The target is the cadherin domain of human cadherin-related family member 2.

Target sequence: AQVNFTGYVDEHASPRIPIDDLTMVVYDPDKGSNGTFLLSLGGPDAEAFSVSPERAVGSASVQVLVRVSALVDYERQTAMAVQVVATDSVSQNFSVAMVTIHLRDINDHRPTF

Starting design, a 93-residue minibinder: GGPVIRPQIDYSAIPEYEVKKTAKALIKYLREEIKDYTGDEAKEFVKDIRKAIKAFKDFANGKISFKELVKRLKKIEKKPGVAGLINDFYENQ

The two are predicted to dock like this:
């Protein structure tokens, strides 16, 4: 079954700002790898974000973070999409969650000279 | 096998009665799970499992309230946490 999540972020958000309302946990029951798994991002907007942690044992709460502030731009698109990919470090079995990130339109224009 | 992606458990939404009823079995389950995780790389996860065990034990023995139990469990989840094991227990027990 497909797993879908929805989160929110202000446009222009600084790097390392987490996406709001993502309530995502990964659990790796595979004892052959000591439960060790890797997290990565896919999908059309993956380059604008990063995932934390990138590696964990057993279970971890997952954050998606802004990486490239300039790409988080409401005027270009009102929503962005990434895939969170969790991969067992030994077997390479994996799961994918689809994440829709809705941008909030922030009217905070400052003069540039 | 392989990793499973799930929504975060809302610990405050689990009925207190249900937690009281299952605490002893959950503690036993968590103690068995510790045996499956070895080496320096699992150290932090095992440490978090032990914190969860103590929290459930303190709750079951009346040393802490249900609200305090939930607070302790949420604190564990701020880093590598044990939510996946607890969810697995309730889904398969």
């Amino acid at each position: 079954a497909q797993v879908n999540f929805t989160g929110y972020v202000d446009e222009h958000a600084s790097p390392r700002i987490p996406i709001d309302d993502l309530t995502m946990v990964v659990y790796d029951p595979d004892k052959g790898s000591n439960g060790t798994f890797l997290l990565s991002l896919g999908g059309p907007d993956a380059e604008a974000f990063s995932v934390s942690p990138e590696r964990a044992v057993g279970s971890a709460s997952v954050q998606v973070l802004v990486r490239v502030s300039a790409l988080v731009d409401y005027e270009r698109q009102t929503a962005m999409a990434v895939q969170v990919v969790a991969t067992d470090s030994v077997s390479q079995n994996f799961s994918v969650a689809m994440v829709t990130i809705h941008l909030r339109d922030i009217n905070d224009h400052r003069p540039t000279f | 096998g392989g990793p499973v992606i799930r929504p975060q458990i809302d610990y405050s939404a689990i009925p207190e009665y249900e937690v009281k009823k299952t605490a002893k079995a959950l503690i036993k389950y968590l103690r068995e799970e510790i045996k499956d995780y070895t080496g320096d790389e699992a150290k932090e996860f095992v440490k978090d499992i032990r914190k969860a065990i103590k929290a459930f034990k303190d709750f079951a023995n009346g040393k802490i309230s249900f609200k305090e139990l939930v607070k302790r469990l949420k604190k564990i989840e701020k880093k590598p946490g044990v939510a996946g094991l607890i969810n697995d227990f309730y889904e398969n027990q």

All structures and binding effects here are predicted by computation, not measured in a laboratory.

## Candidate 1: Gly81→Thr

Problem: Is Gly81→Thr, in a binder loop, predicted to make the binder stickier to the target?

Solution: No, it is predicted to be less sticky. Gly81 hydrogen-bonds through its backbone to target Ser59. Threonine keeps that bonding and adds packing against target Ser59 and Ala60. Elsewhere, binder Val4 and Ile5 gain contacts, but binder Gly1 loses its hydrogen bond to target Asn93, and binder Phe45 leaves target Val57. A branched residue in place of flexible glycine may shift the surrounding fit. The starting sequence remains the working design.

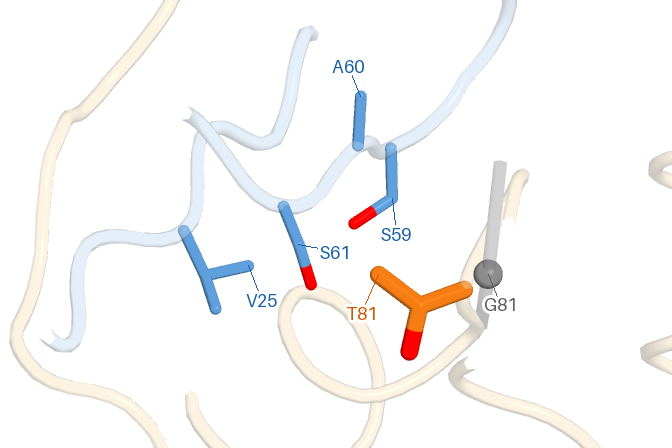
Gly81→Thr beside target Val25, Ser59, Ala60 and Ser61, with the old residue in gray, the new side chain in orange and the target's residues in blue. Throughout, dashed lines are the polar contacts of just the one model drawn; a bond that most other predictions lack is treated as absent in the text.

## Candidate 2: Pro7→Tyr

Problem: In which direction does Pro7→Tyr, in the binder's first strand, push predicted binding?

Solution: Sharply downward. Pro7 rests against target Phe5, in a stretch of binder that pairs backbone to backbone with target Thr23, Val25 and Tyr27. With tyrosine, the binder cannot be placed reliably, so its new contacts are unknown. Proline's compact ring may fit where a large aromatic one cannot, or may hold the backbone in a shape suited to pairing. Pro7 stays.

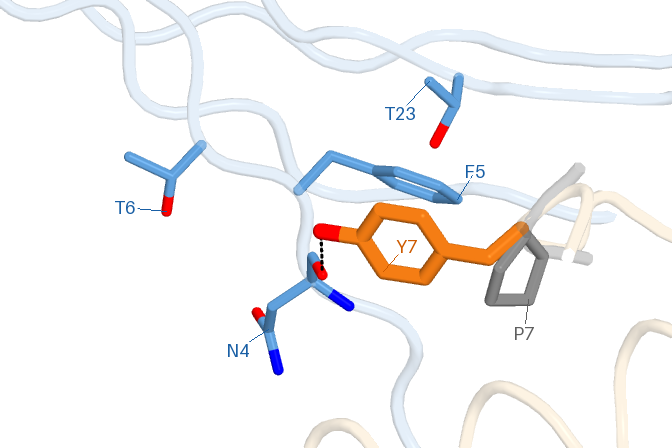
Pro7→Tyr with target Asn4, Phe5, Thr6 and Thr23.

## Candidate 3: Glu33→Gln

Problem: Compare Glu33→Gln, in the binder's first helix, with the working design: which is expected to bind more tightly?

Solution: The Glu33→Gln variant. Glu33 forms a salt bridge with target Lys31, whereas glutamine, similar in size but uncharged, only grazes target Tyr27 and Lys31. These contacts do not explain the gain. One possibility is that the salt bridge is worth little, since charged groups must give up favorable interactions with water to pair. Gln33 enters the working design.

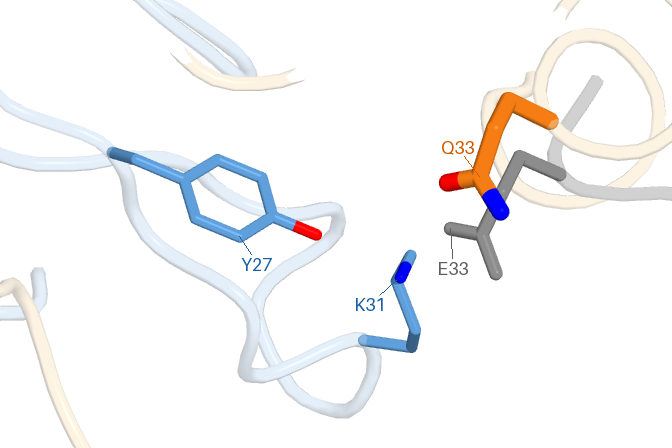
Glu33→Gln near target Tyr27 and Lys31.

## Candidate 4: Gln8→Lys

Problem: Does Gln8→Lys, in the loop after the binder's first strand, improve predicted binding?

Solution: No, it probably makes it worse. Gln8 pairs its backbone with target Thr23, lies against target Thr23 and Val25, and hydrogen-bonds to target Ser61. Lysine keeps all but the Ser61 bond. Binder Glu77 also loses a hydrogen bond to that serine, and binder Tyr37 parts from target Lys31, although binder Lys79 gains a bond to target Ser52. A positive charge here may unsettle the nearby polar contacts. The working design keeps Gln8.

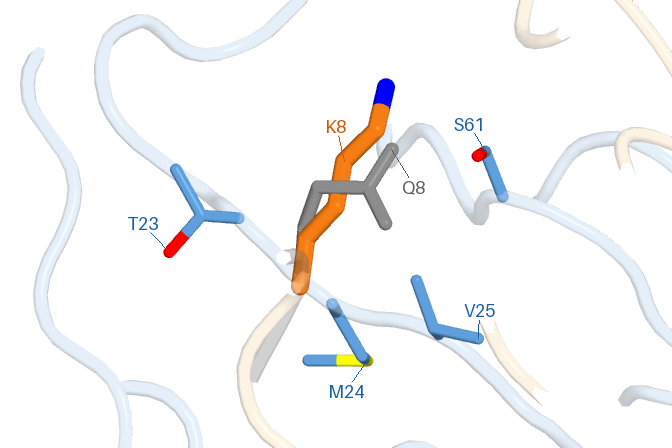
Gln8→Lys with target Thr23, Met24, Val25 and Ser61.

## Candidate 5: Phe45→Tyr

Problem: True or false: Phe45→Tyr, in the binder's second helix, strengthens modelled binding.

Solution: False; modelled binding gets weaker. Both rings lie against target Val57, Gly58 and Ser59. With tyrosine, however, binder Tyr37 loses touch with target Lys31 and Val57, and binder Gln8 loses its hydrogen bond to target Ser61. The added hydroxyl needs both room and a polar partner, and accommodating it may displace other parts of the interface. The substitution is dropped.

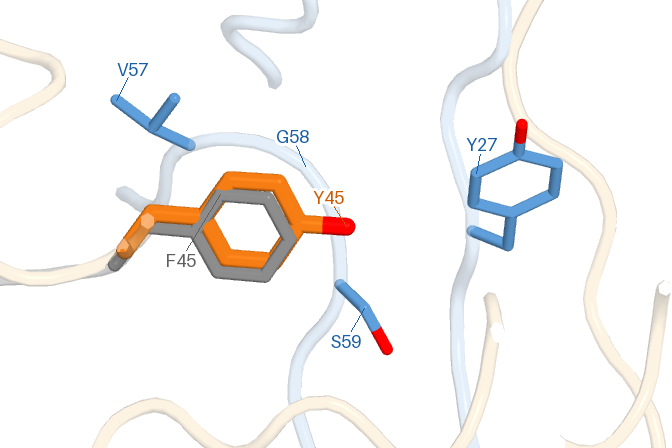
Phe45→Tyr beside target Tyr27, Val57, Gly58 and Ser59.

## Candidate 6: Phe45→His

Problem: Is Phe45→His, at the same binder position, expected to make the binder stickier?

Solution: No, it is expected to be far less sticky. Phenylalanine covers target Val57, Gly58 and Ser59, while the smaller, more polar histidine yields no trustworthy arrangement of the complex. Together with the tyrosine result, this suggests that the patch prefers a wholly nonpolar ring, and that being aromatic is not enough. Phe45 stays.

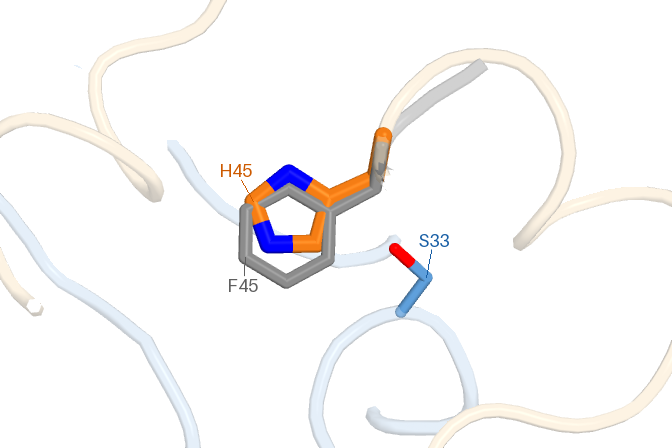
Phe45→His with target Ser33, the old binder overlaid on the new pose.

## Candidate 7: Asp36→Ser

Problem: Which way does Asp36→Ser, in the binder's first helix, move computed binding?

Solution: Downward, by a large margin. In the working design, Asp36 sits against target Lys31 and forms a salt bridge with it. Serine is shorter and uncharged, and the variant's position on the target is too uncertain to read contacts from. With binder position 33 already neutral, Asp36 may be an important remaining charge partner for that lysine. It is retained.

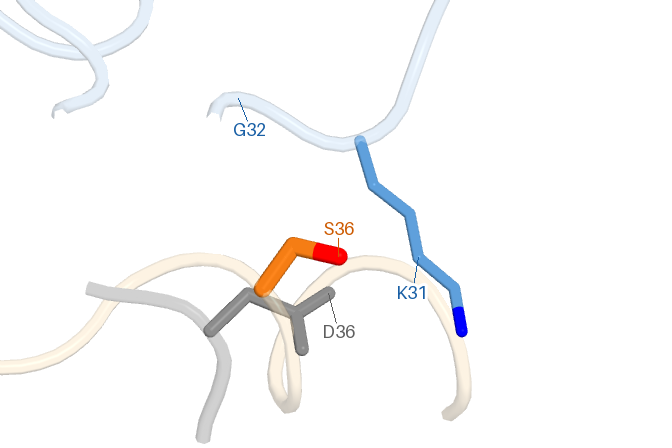
Asp36→Ser near target Lys31 and Gly32.

## Candidate 8: Pro80→Asn

Problem: Which is predicted to hold the target more tightly, the working design or a variant with Pro80→Asn in the loop after the binder's third helix?

Solution: The Pro80→Asn variant. Pro80 nestles against target Ala60 and makes a backbone hydrogen bond with target Ser61. Asparagine only brushes target Ser59, Ala60 and Ser61 in this model, so direct contacts do not account for the improvement. Removing proline's backbone constraint may let the loop settle more comfortably. Asn80 joins Gln33 in the working design.

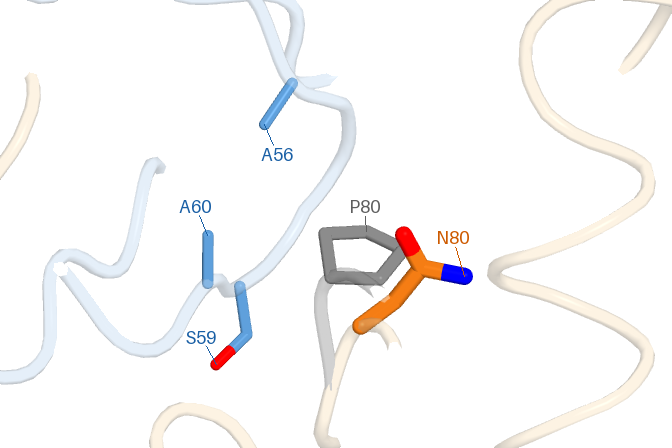
Pro80→Asn with target Ala56, Ser59 and Ala60.

## Candidate 9: Gln8→Leu

Problem: Does Gln8→Leu, just past the binder's first strand, improve modelled binding?

Solution: No, it is roughly neutral. Leucine preserves the backbone pairing with target Thr23 and the packing against target Thr23 and Val25, but its side chain cannot hydrogen-bond to target Ser61. That bond therefore seems dispensable, or else leucine's nonpolar surface makes up for it. With no clear gain, Gln8 stays.

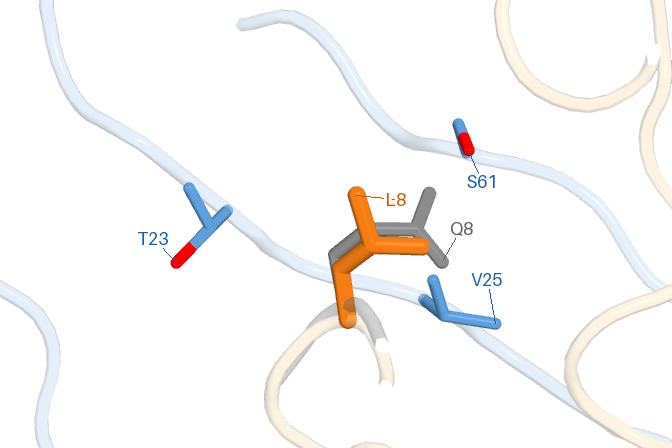
Gln8→Leu beside target Thr23, Val25 and Ser61.

## Candidate 10: Asn87→Gln

Problem: True or false: Asn87→Gln, in the binder's fourth helix, strengthens predicted binding.

Solution: False; predicted binding is essentially unchanged. Asn87 has no consistent contact with the target, and the longer glutamine just reaches target Val25. Binder Gln8, Tyr37 and Glu41 lose their respective contacts with target Ser61, Lys31 and Arg55, at no evident net cost. Position 87 appears peripheral, and the working design keeps asparagine.

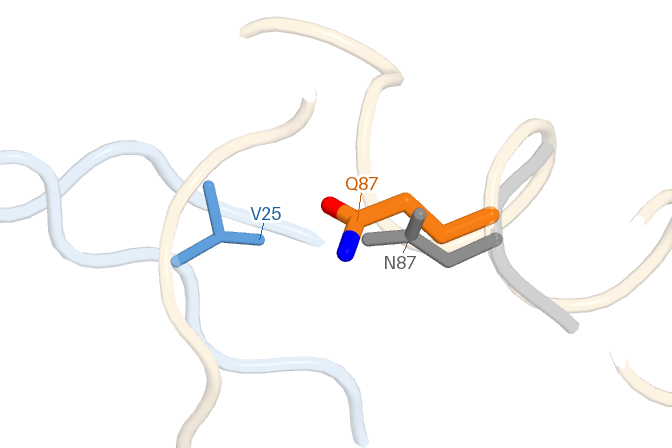
Asn87→Gln near target Val25.

## Candidate 11: Asp88→Phe

Problem: Does Asp88→Phe, also in the binder's fourth helix, make the binder stickier in the prediction?

Solution: No, it is predicted to be much less sticky. Asp88 leans on target Tyr27. Phenylalanine keeps that contact and reaches target Pro29, while the binder's N-terminal residues gain contacts with target Pro29 and Asp30. However, binder Ile5 leaves target Met24, and binder Gln8 and Glu77 lose hydrogen bonds to target Ser61. The bulky ring may tilt the binder toward one end of the site at the expense of the other. Asp88 stays.

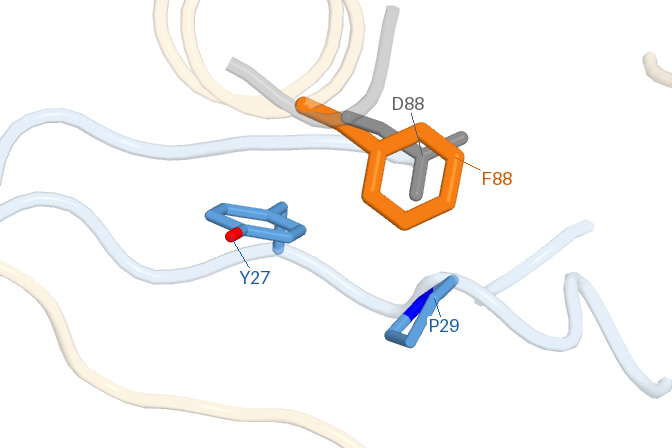
Asp88→Phe with target Tyr27 and Pro29.

## Candidate 12: Thr38→Tyr

Problem: In which direction does Thr38→Tyr, in the loop between the binder's first two helices, push predicted binding?

Solution: Slightly upward. Thr38 makes a backbone hydrogen bond to target Asn34. Tyrosine keeps it and also packs against that asparagine, while binder Glu41 loses its salt bridge with target Arg55. A flat ring can sit well against an amide, and the added packing may narrowly outweigh the loss. Tyr38 is carried forward with Gln33 and Asn80.

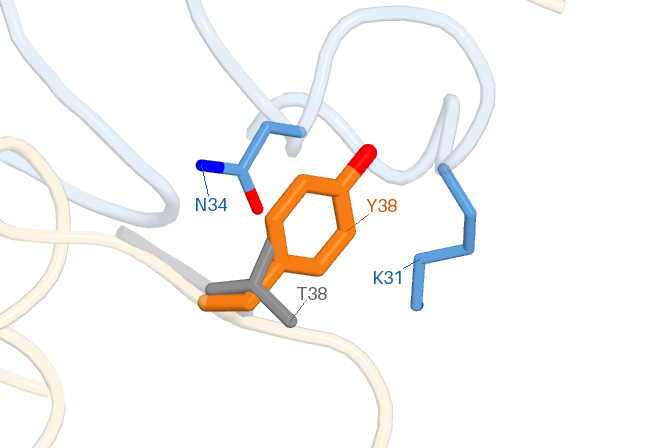
Thr38→Tyr beside target Lys31 and Asn34.

## Candidate 13: Gln8→Val

Problem: Compare the binder loop variant Gln8→Val with the working design: which is computed to bind more tightly?

Solution: The working design. Valine keeps the contacts with target Thr23 and Val25 and loses the hydrogen bond to target Ser61. Leucine loses that bond without penalty, so it is unlikely to be the whole cause. Here binder Asp36 also loses its salt bridge with target Lys31, and binder Glu41 and Glu77 lose hydrogen bonds to target Asn34 and Ser61, respectively. Valine is short and branches next to the backbone, which may change how the binder sits. Gln8 stays.

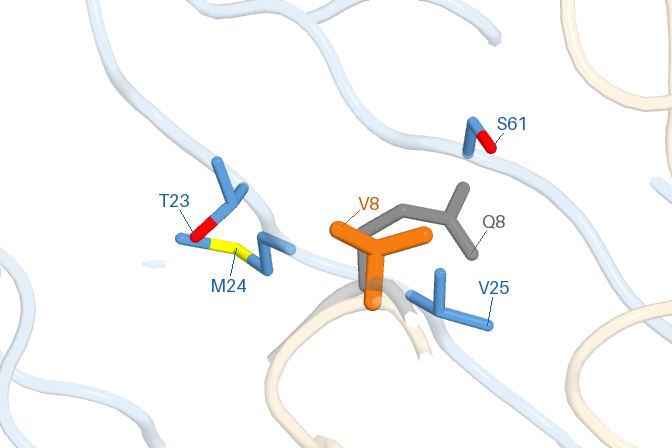
Gln8→Val with target Thr23, Met24, Val25 and Ser61.

## Candidate 14: Ile5→Phe

Problem: Does Ile5→Phe, in the binder's first strand, improve predicted binding?

Solution: No, it makes little difference. Ile5 occupies a largely hydrophobic pocket lined by target Val3, Phe5, Met24, Val26, Ala86, Ser95, Val96 and Ala97. Phenylalanine keeps most of these contacts, trades target Val3 for Val84, and adds a backbone bond with target Gln2. Binder Pro7 shifts from target Phe5 to Gln2, and binder Glu41 exchanges target Asn34 for Thr36 and Arg55. The pocket seems to accept either nonpolar side chain with some rearrangement. Ile5 is kept.

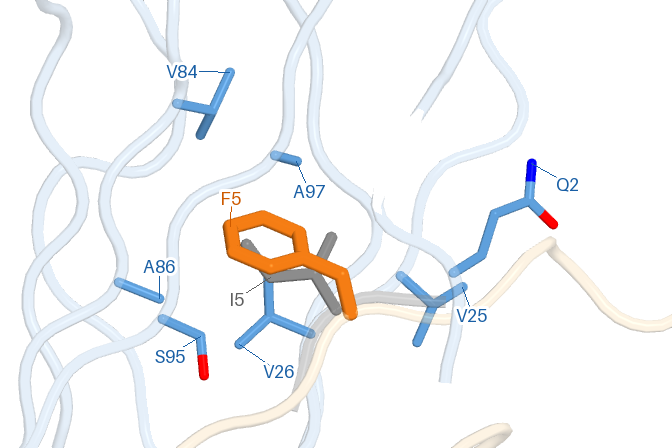
Ile5→Phe among target Gln2, Val25, Val26, Val84, Ala86, Ser95 and Ala97.

## The final design

The best design combines Glu33→Gln, Thr38→Tyr and Pro80→Asn, and is predicted to bind far better than the start. Its interface is modelled with confidence. In this complex, binder Gln33 hydrogen-bonds to target Lys31 and binder Asn80 pairs its backbone with target Ser61, although both touch the target only lightly when first introduced.

Final sequence: GGPVIRPQIDYSAIPEYEVKKTAKALIKYLREQIKDYYGDEAKEFVKDIRKAIKAFKDFANGKISFKELVKRLKKIEKKNGVAGLINDFYENQ

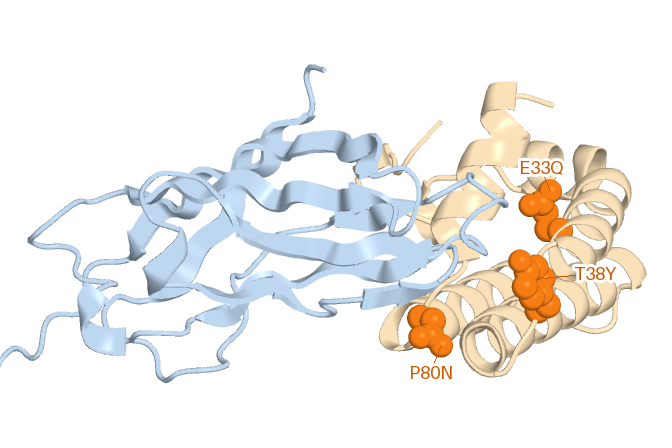
The whole final complex, with the target in pale blue, the binder in pale orange and the side chains that differ from the start as orange spheres.

## What this target wants

The predictions favor a binder strand whose Val4, Arg6 and adjoining Gln8 pair with the backbone of target Tyr27, Val25 and Thr23. Along this stretch, they favor a sizeable hydrophobic side chain at position 5, proline at 7, and glutamine or leucine at 8. Elsewhere on the binder, they favor phenylalanine at 45 over target Val57 to Ser59, aspartate at 36 with neutral glutamine at 33 beside target Lys31, asparagine at 80 and, slightly, tyrosine at 38 against target Asn34.

They disfavor large aromatic replacements at binder positions 7 and 88, more polar rings at 45, serine at 36, threonine in place of Gly81, and valine or probably lysine at 8. Added contacts alone are a poor guide to predicted binding, since a side chain that touches more of the target can coincide with a worse fit elsewhere.